# Mutating a minibinder against RsfS

The target is the bacterial ribosomal silencing factor RsfS.

Target sequence: MDTLDKAKLCMKIILERKAVDPVLFEVGKLTSIADYFLIASGTSSRQVQAMANHLLKKMKEAGFRAYGLEGAEEGHWILVDYGDIVIHLFYQPFREFYDLEGLWVEAPRITIDHPDLDGDIP

Starting binder: GITLEEILEKGVIRYLLRLLRERLGFDDEEMDELYRRMERAVEENDTEQEKVQGVLRAAVDAKKEAKRRK

Here is the predicted structure of the unmutated complex.
Amino acid sequence: MDTLDKAKLCMKIILERKAVDPVLFEVGKLTSIADYFLIASGTSSRQVQAMANHLLKKMKEAGFRAYGLEGAEEGHWILVDYGDIVIHLFYQPFREFYDLEGLWVEAPRITIDHPDLDGDIP
Amino acid sequence: GITLEEILEKGVIRYLLRLLRERLGFDDEEMDELYRRMERAVEENDTEQEKVQGVLRAAVDAKKEAKRRK
């Protein structure tokens, strides 16, 4: 699975738990840390924690283990690191406070039109 | 106000800084220079939000600068 397909899988998985305003940034031209950053919100810290737990479970079922996980105890800003993709899940007020997106304004944003939420493949 | 030490206690921020060493190969001198940039960001800004954002900007700029060196 190429890295963009892996990023789209992550997006689909968090949308299954009602991720708000997910944005995928192509950062590989700007940094060697990762190829993509995925940023999304939840409406509560518990939803953010649930979203992260679901992501970890479904990605493990797909054969991917995270290299790192930070912030899960608070559910304000959770980082899940898959190496070539780094996911940032925020409780919405903290997304606004940190404004991580403003630090990557020059990175191309990837539009994902219809992530499949059902698991059936057309 | 908030200090750099307090900002860096956040585990996500510490993790992102660790990636500078592990994925970009920053040595002690490069990390020390970044730490000085972050300290200046705290000193030069007034609000907690500005201080935190300034610290994050320094780290992001370091990640971008490392790409250009390679």
């Amino acid at each position: 699975m190429d890295t963009l397909d892996k990023a789209k899988l992550c997006m689909k998985i968090i949308l299954e738990r009602k991720a708000v305003d997910p944005v995928l940034f192509e950062v590989g031209k700007l940094t060697s840390i990762a190829d993509y950053f995925l940023i999304a919100s939840g409406t509560s810290s518990r939803q953010v924690q649930a979203m992260a737990n679901h992501l970890l479970k479904k990605m493990k079922e797909a054969g991917f283990r995270a290299y790192g996980l930070e912030g899960a105890e608070e559910g304000h800003w959770i980082l899940v690191d898959y190496g070539d993709i780094v996911i940032h899940l925020f409780y919405q007020p903290f997304r606004e406070f940190y404004d991580l997106e403003g630090l990557w304004v020059e990175a191309p944003r990837i539009t994902i039109d219809h992530p499949d939420l059902d698991g059936d493949i057309p | 106000g908030i200090t750099l030490e307090e900002i860096l206690e956040k585990g996500v921020i510490r993790y992102l800084l660790r990636l500078l060493r592990e994925r970009l190969g920053f040595d002690d001198e490069e990390m020390d220079e970044l730490y000085r940039r972050m300290e200046r960001a705290v000193e030069e800004n007034d609000t907690e939000q500005e201080k935190v954002q300034g610290v994050l900007r320094a780290a992001v700029d370091a990640k971008k600068e490392a790409k250009r060196r390679k």

All structures and changes in binding here come from computation, not experiment.

1. Is the binder mutation pair K10M and L16Q enhancing, neutral or detrimental for affinity? Strongly detrimental, by prediction. In the starting design, our baseline, K10 forms a salt bridge with target E74, and L16 rests on target W77 and L79. The candidate has no reliable pose, so burying a polar glutamine is only a possible cause.

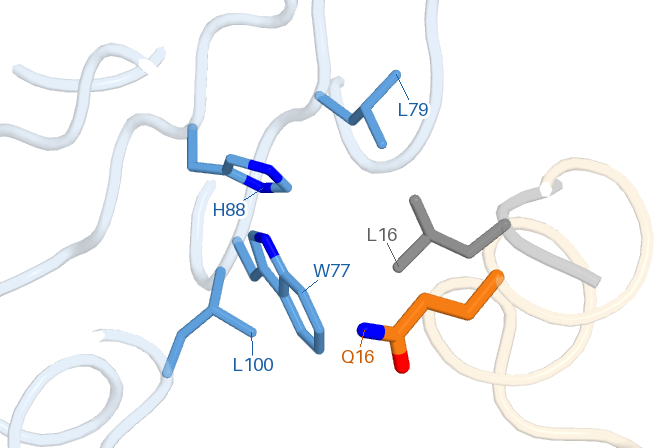
L16Q overlaid on the baseline pose, with the old side chain gray, the new one orange and target W77, L79, H88 and L100 blue. The close-ups each come from a single predicted structure, whose polar contacts are dashed; the text goes by what most predictions agree on, which may be fewer bonds.

2. Do R57I and K67Q raise binding? They don't; predicted binding drops sharply. I57 still meets target L103, but Q67 loses lysine's hydrogen bond to the target's G28 backbone and only grazes that loop. Binder L56, K63 and K64 also lose contacts, suggesting that their shared helix sits less snugly.

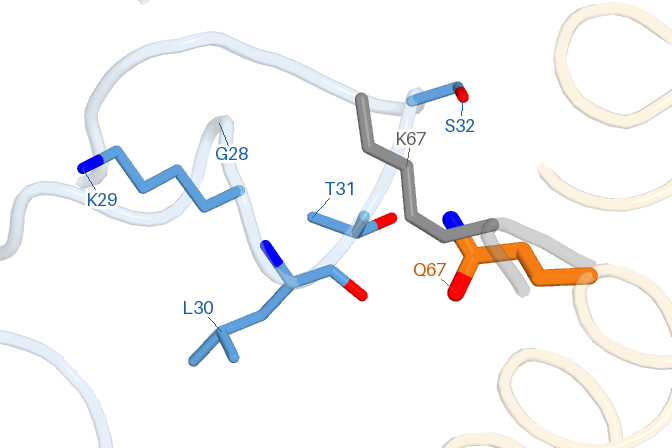
K67Q beside the target loop from G28 to S32.

3. Do L19F and V60L damage the interface? Yes, binding is expected to suffer badly. Binder L19 normally touches target I33, while V60 meets target L103 and W104. Both replacements are bulkier and might crowd these sites, but there is no dependable pose to check.

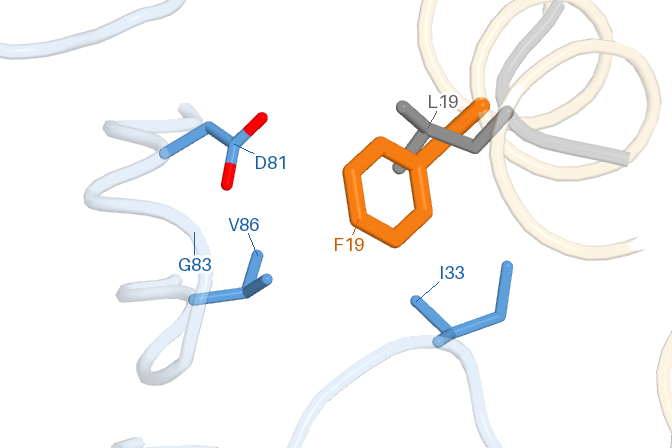
L19F overlaid on the baseline pose near target I33, D81, G83 and V86.

4. How would you classify V12R with V60F? Highly detrimental to modelled affinity. R12 adds a salt bridge to target E74 and a hydrogen bond to the W77 backbone, and F60 reaches target I33 and F37. Yet binder K63, K64 and K67 all lose contacts, so accommodating the larger residues may cost more than it returns.

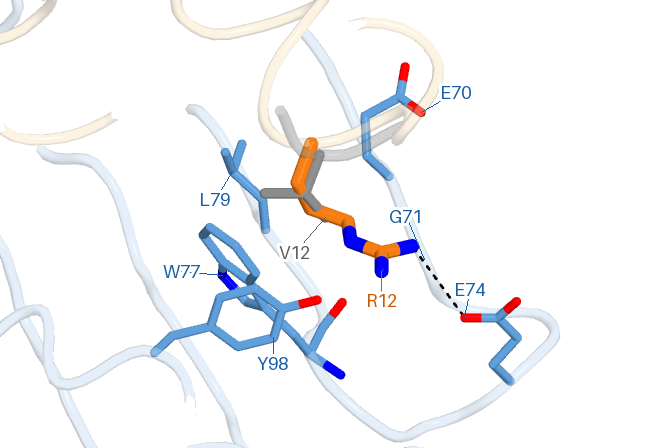
V12R among target E70, G71, E74, W77 and L79.

5. Can Y15L and L56P strengthen binding? No, computed binding is far weaker, with no trustworthy pose. Leucine cannot make Y15's hydrogen bond to target D81, and proline may distort the helix where L56 meets target W77 and Y98. Either could be responsible.

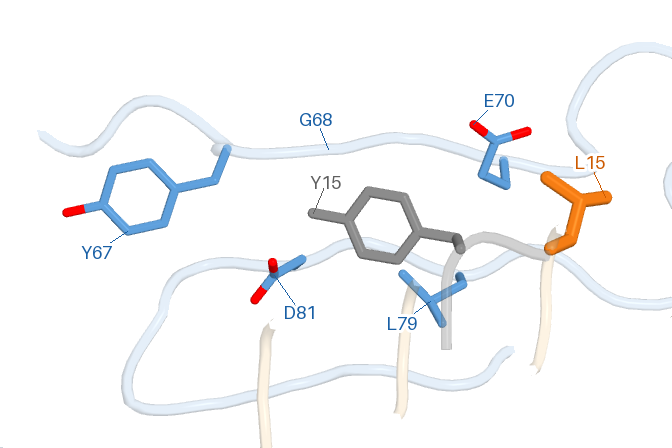
Y15L overlaid on the baseline pose near target G68, E70, L79 and D81.

6. Does V12I harm the interface? Yes, predicted binding suffers greatly. Isoleucine touches the same target residues as valine, E70, W77 and L79, but the binder shifts. Its L16, R23 and L24 lose their packing against target W77, I33 and S32 respectively. Even one extra carbon seems too much here.

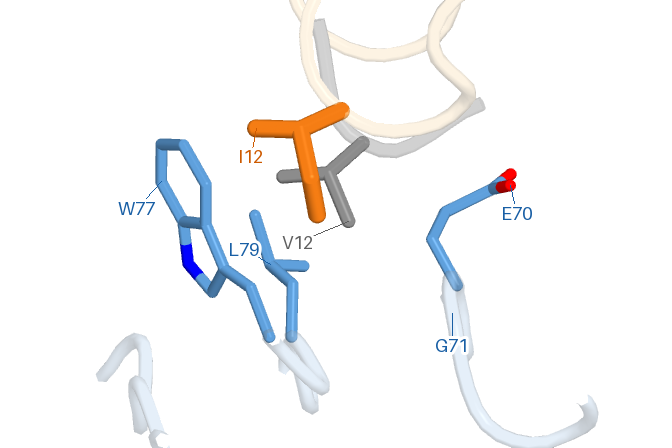
V12I with target E70, G71, W77 and L79.

7. Is Q53V helpful, neutral or harmful? Very harmful to predicted affinity. Valine cannot replace glutamine's hydrogen bond to the target's F97 backbone, and only brushes Y98. Binder L20 gains contact with target I33, but binder V52, L56 and K64 lose aromatic partners, suggesting that the bond helps position their helix.

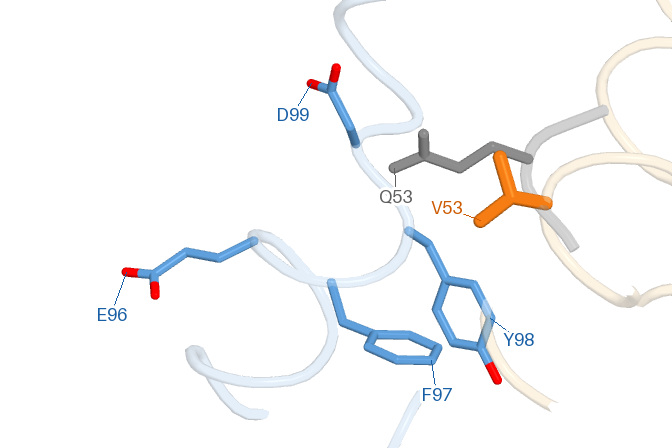
Q53V beside target E96, F97, Y98 and D99.

8. Do V12I and Q53V raise binding when combined? They don't; modelled binding falls steeply, and no convincing pose emerges. Neither mutation rescues the other, as seems reasonable if one disturbs the fit at target W77 and the other removes a separate bond to F97.

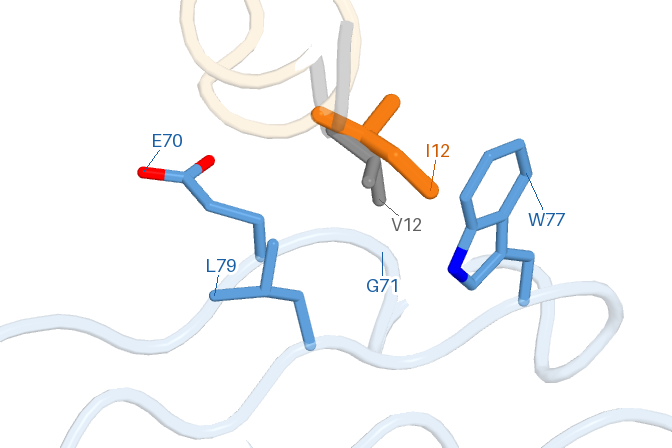
V12I near target E70, G71, W77 and L79.

9. Would G11K and K67N damage the interface? Yes, severely, according to the prediction. Where glycine hardly reaches target E70, K11 lies against it and pairs with target D81. However, N67 lets go of the target's G28 to T31 loop, and binder K64 leaves target W104. Those losses may outweigh the new salt bridge.

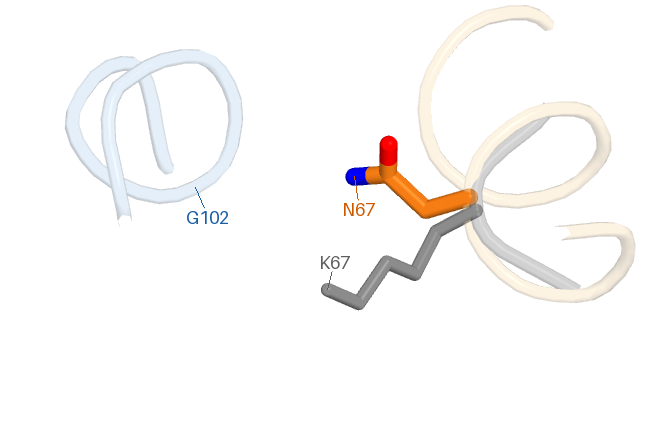
K67N with target G102, the old binder overlaid on the new pose.

10. What effect do E48R and Q53L have on affinity? A strongly detrimental one, as computed. Binder E48 only skims target F97, whereas Q53 bonds to its backbone, which a leucine side chain cannot do. That echoes Q53V, though an uncertain pose and a second mutation leave the cause open.

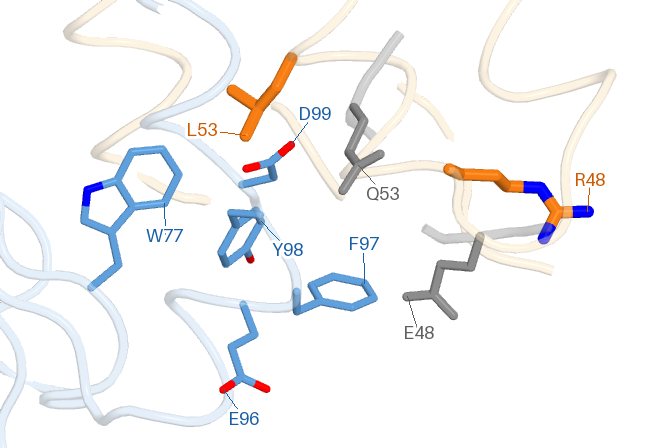
Q53L and E48R with target W77 and E96 to D99.

11. Does K10N raise binding? It does in the prediction, and this candidate becomes the baseline. Lysine's salt bridge to target E74 and its packing against W77 and Y98 give way to a hydrogen bond with Y98. Binder L16 also gains target H88. A short polar residue may suit this binder loop better than a long, flexible one.

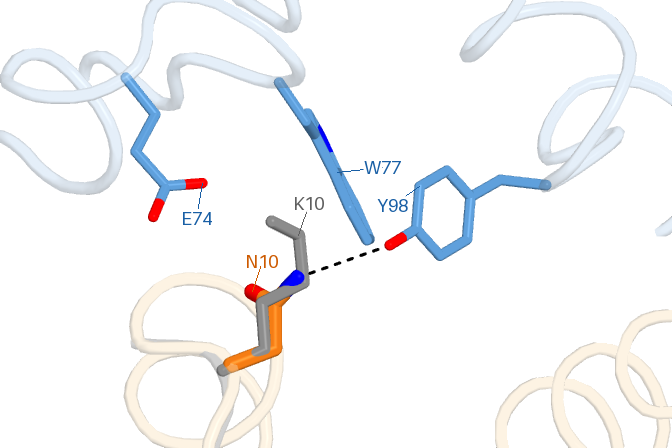
K10N beside target E74, W77 and Y98.

12. Does K64Y hurt the interface? Yes, binding is expected to suffer. Tyrosine contacts target L30 and A107, but gives up lysine's salt bridge to E106, hydrogen bond to the L103 backbone and packing against W104. Binder K67 loses part of its grip too. The site appears to prefer a positive charge.

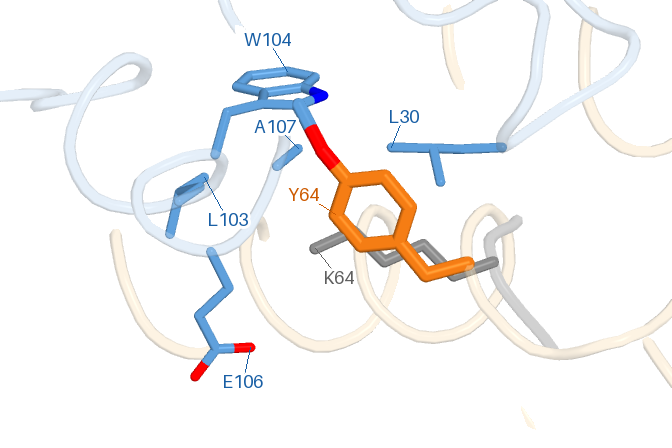
K64Y among target L30, L103, W104, E106 and A107.

13. Are G11I and L56W together enhancing, neutral or detrimental? Heavily detrimental to computed affinity. I11 settles against target E70, and W56 adds target L100 and L103 to leucine's partners. Binder K64 loses its bond to the target's L103 backbone, perhaps through crowding, but the contacts hardly explain so large a drop.

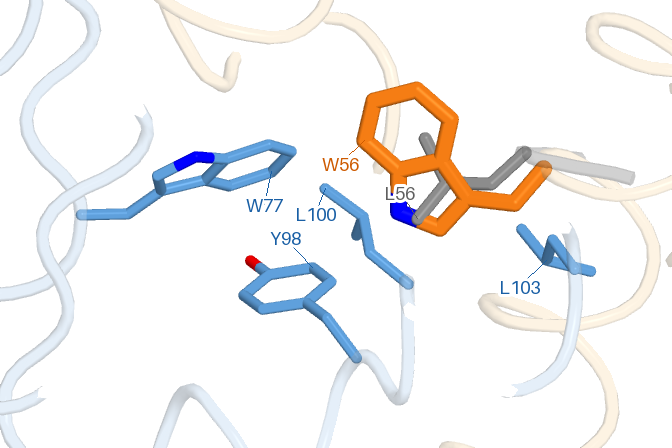
L56W with target W77, Y98, L100 and L103.

14. Does Q49A improve binding? It doesn't; predicted binding declines. Alanine still touches target F97 but loses the hydrogen bond to its backbone. Although binder Q53 picks up target D99, binder K64 and K67 shed contacts, so Q49 may help steady the whole helix.

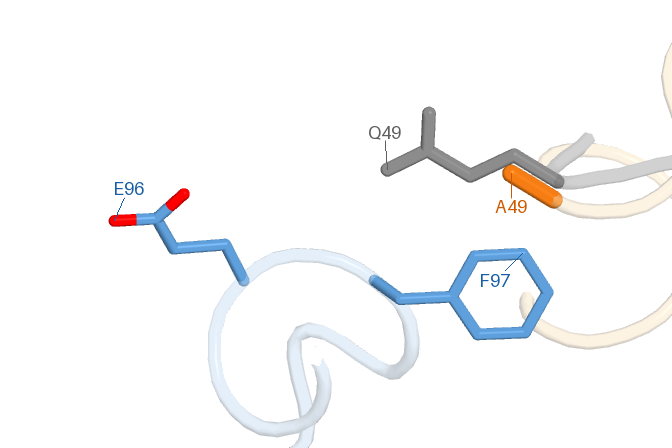
Q49A beside target E96 and F97.

15. Do G11R and K63W damage the interface? No, they are predicted to benefit binding, and both join the baseline. R11 lies against target E70, which glycine scarcely reaches. W63 keeps lysine's contact with target I33 and extends to F37 and W104, a hydrophobic patch that plausibly suits a broad ring. Binder K64 regains target L30, while L16 loses target H88. Neither mutation can be credited alone.

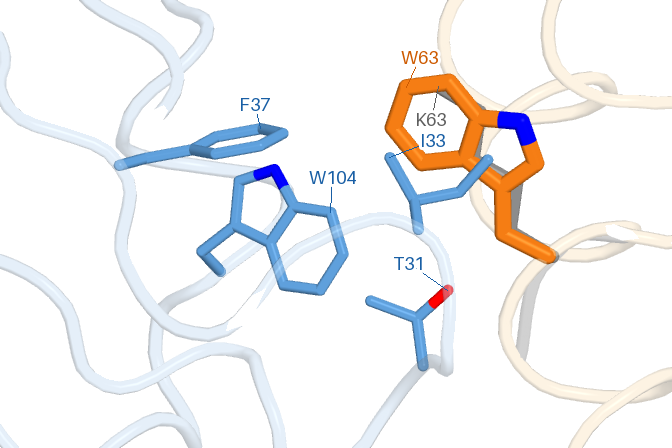
K63W among target T31, I33, F37 and W104.

16. Do N10V and R23E help, hurt or leave affinity alone? They hurt it in the model. V10 loses the hydrogen bond to target Y98. E23 gives up arginine's salt bridge to target D81 and backbone bonds to I33 and G83, and its negative charge may repel D81.

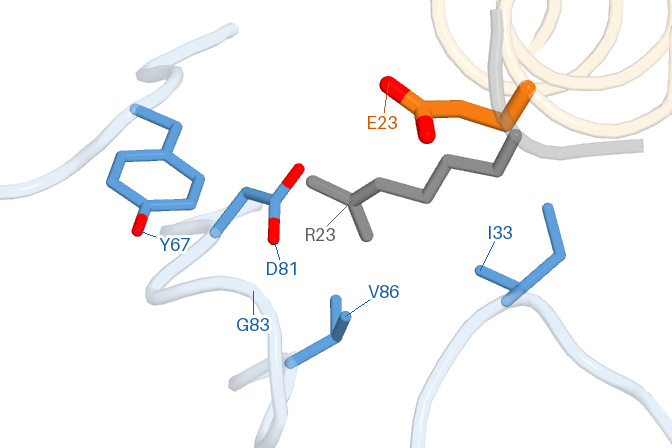
R23E near target I33, D81 and G83.

17. Does L16Y raise binding? No, it lowers predicted binding. Tyrosine keeps target L79, reaches I33 and F37 and hydrogen-bonds to H88, but leaves W77. Binder R23 also loses hold of target G83, suggesting that the larger ring displaces more useful interactions than it adds.

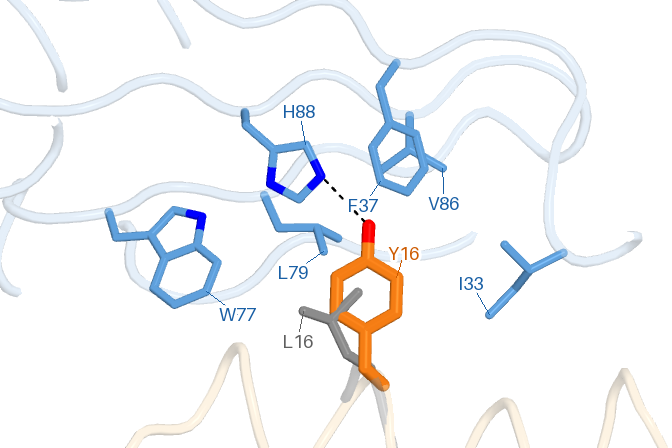
L16Y among target I33, F37, W77, L79 and H88.

18. Would L20T and K70Q weaken the interface? No, modelled binding improves, and the baseline takes both. Before and after, position 20 only grazes target I33 and position 70 has no lasting target contact. Binder K67 gains a hydrogen bond to target S32, but the mutated residues' own contacts don't explain the improvement.

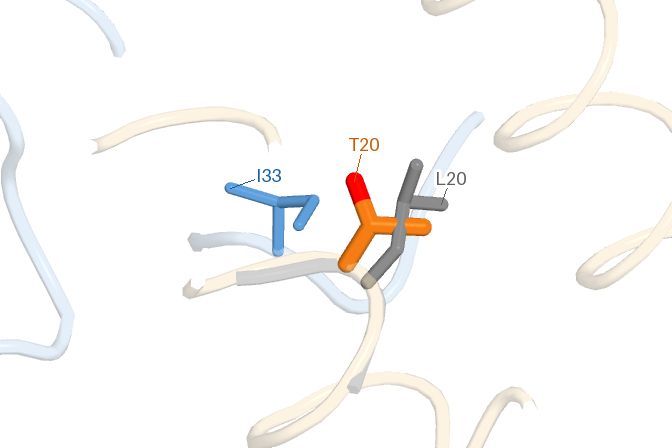
L20T beside target I33.

19. Is V60F alone enhancing, neutral or detrimental? About neutral for predicted affinity, so the baseline keeps valine. Phenylalanine adds target L100 to L103 and W104, and binder Q49 bonds to the target's E96 backbone. In exchange, binder R11 loses target E70 and K67 its bond to target S32. This tolerance points toward V12R as the problem in candidate 4, although the baselines differ.

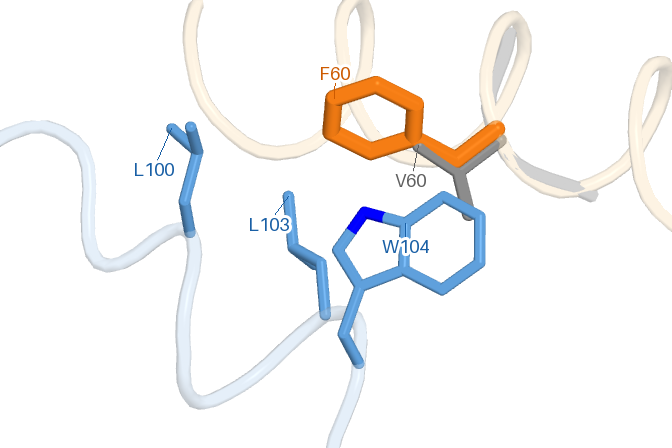
V60F with target L100, L103 and W104.

The best design is candidate 18, which carries K10N, G11R, L20T, K63W and K70Q. It has a confidently modelled interface and is predicted to bind far better than the start.

Final binder: GITLEEILENRVIRYLLRLTRERLGFDDEEMDELYRRMERAVEENDTEQEKVQGVLRAAVDAWKEAKRRQ

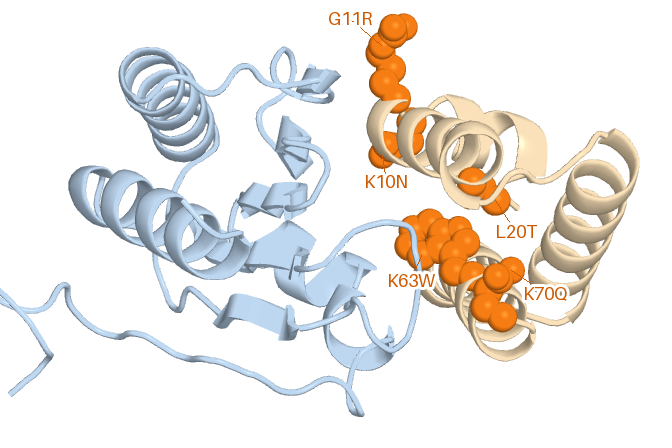
The final complex, with the target pale blue, the binder pale orange and side chains that differ from the start as orange spheres.

What does RsfS want from a binder? The predictions favor two helices presenting modestly sized hydrophobic residues: V12, L16 and L56 around target W77, and L19 against target I33. Binder position 60 accepts valine or phenylalanine beside target L103 and W104. Tryptophan at 63, spanning target I33, F37 and W104, is favored together with arginine at 11, as is T20 together with Q70.

Around that core, the predictions favor well-placed polar side chains. Binder N10 bonds to target Y98, Y15 and R23 to target D81, and Q49 and Q53 to the target's F97 backbone. Binder K64 pairs with target E106, and K67 holds the target's G28 to S32 loop. The computed results argue against stripping out these bonds, putting proline in an interface helix, or adding bulk at 12, 16 and probably 56, even when the larger residue touches more of the target.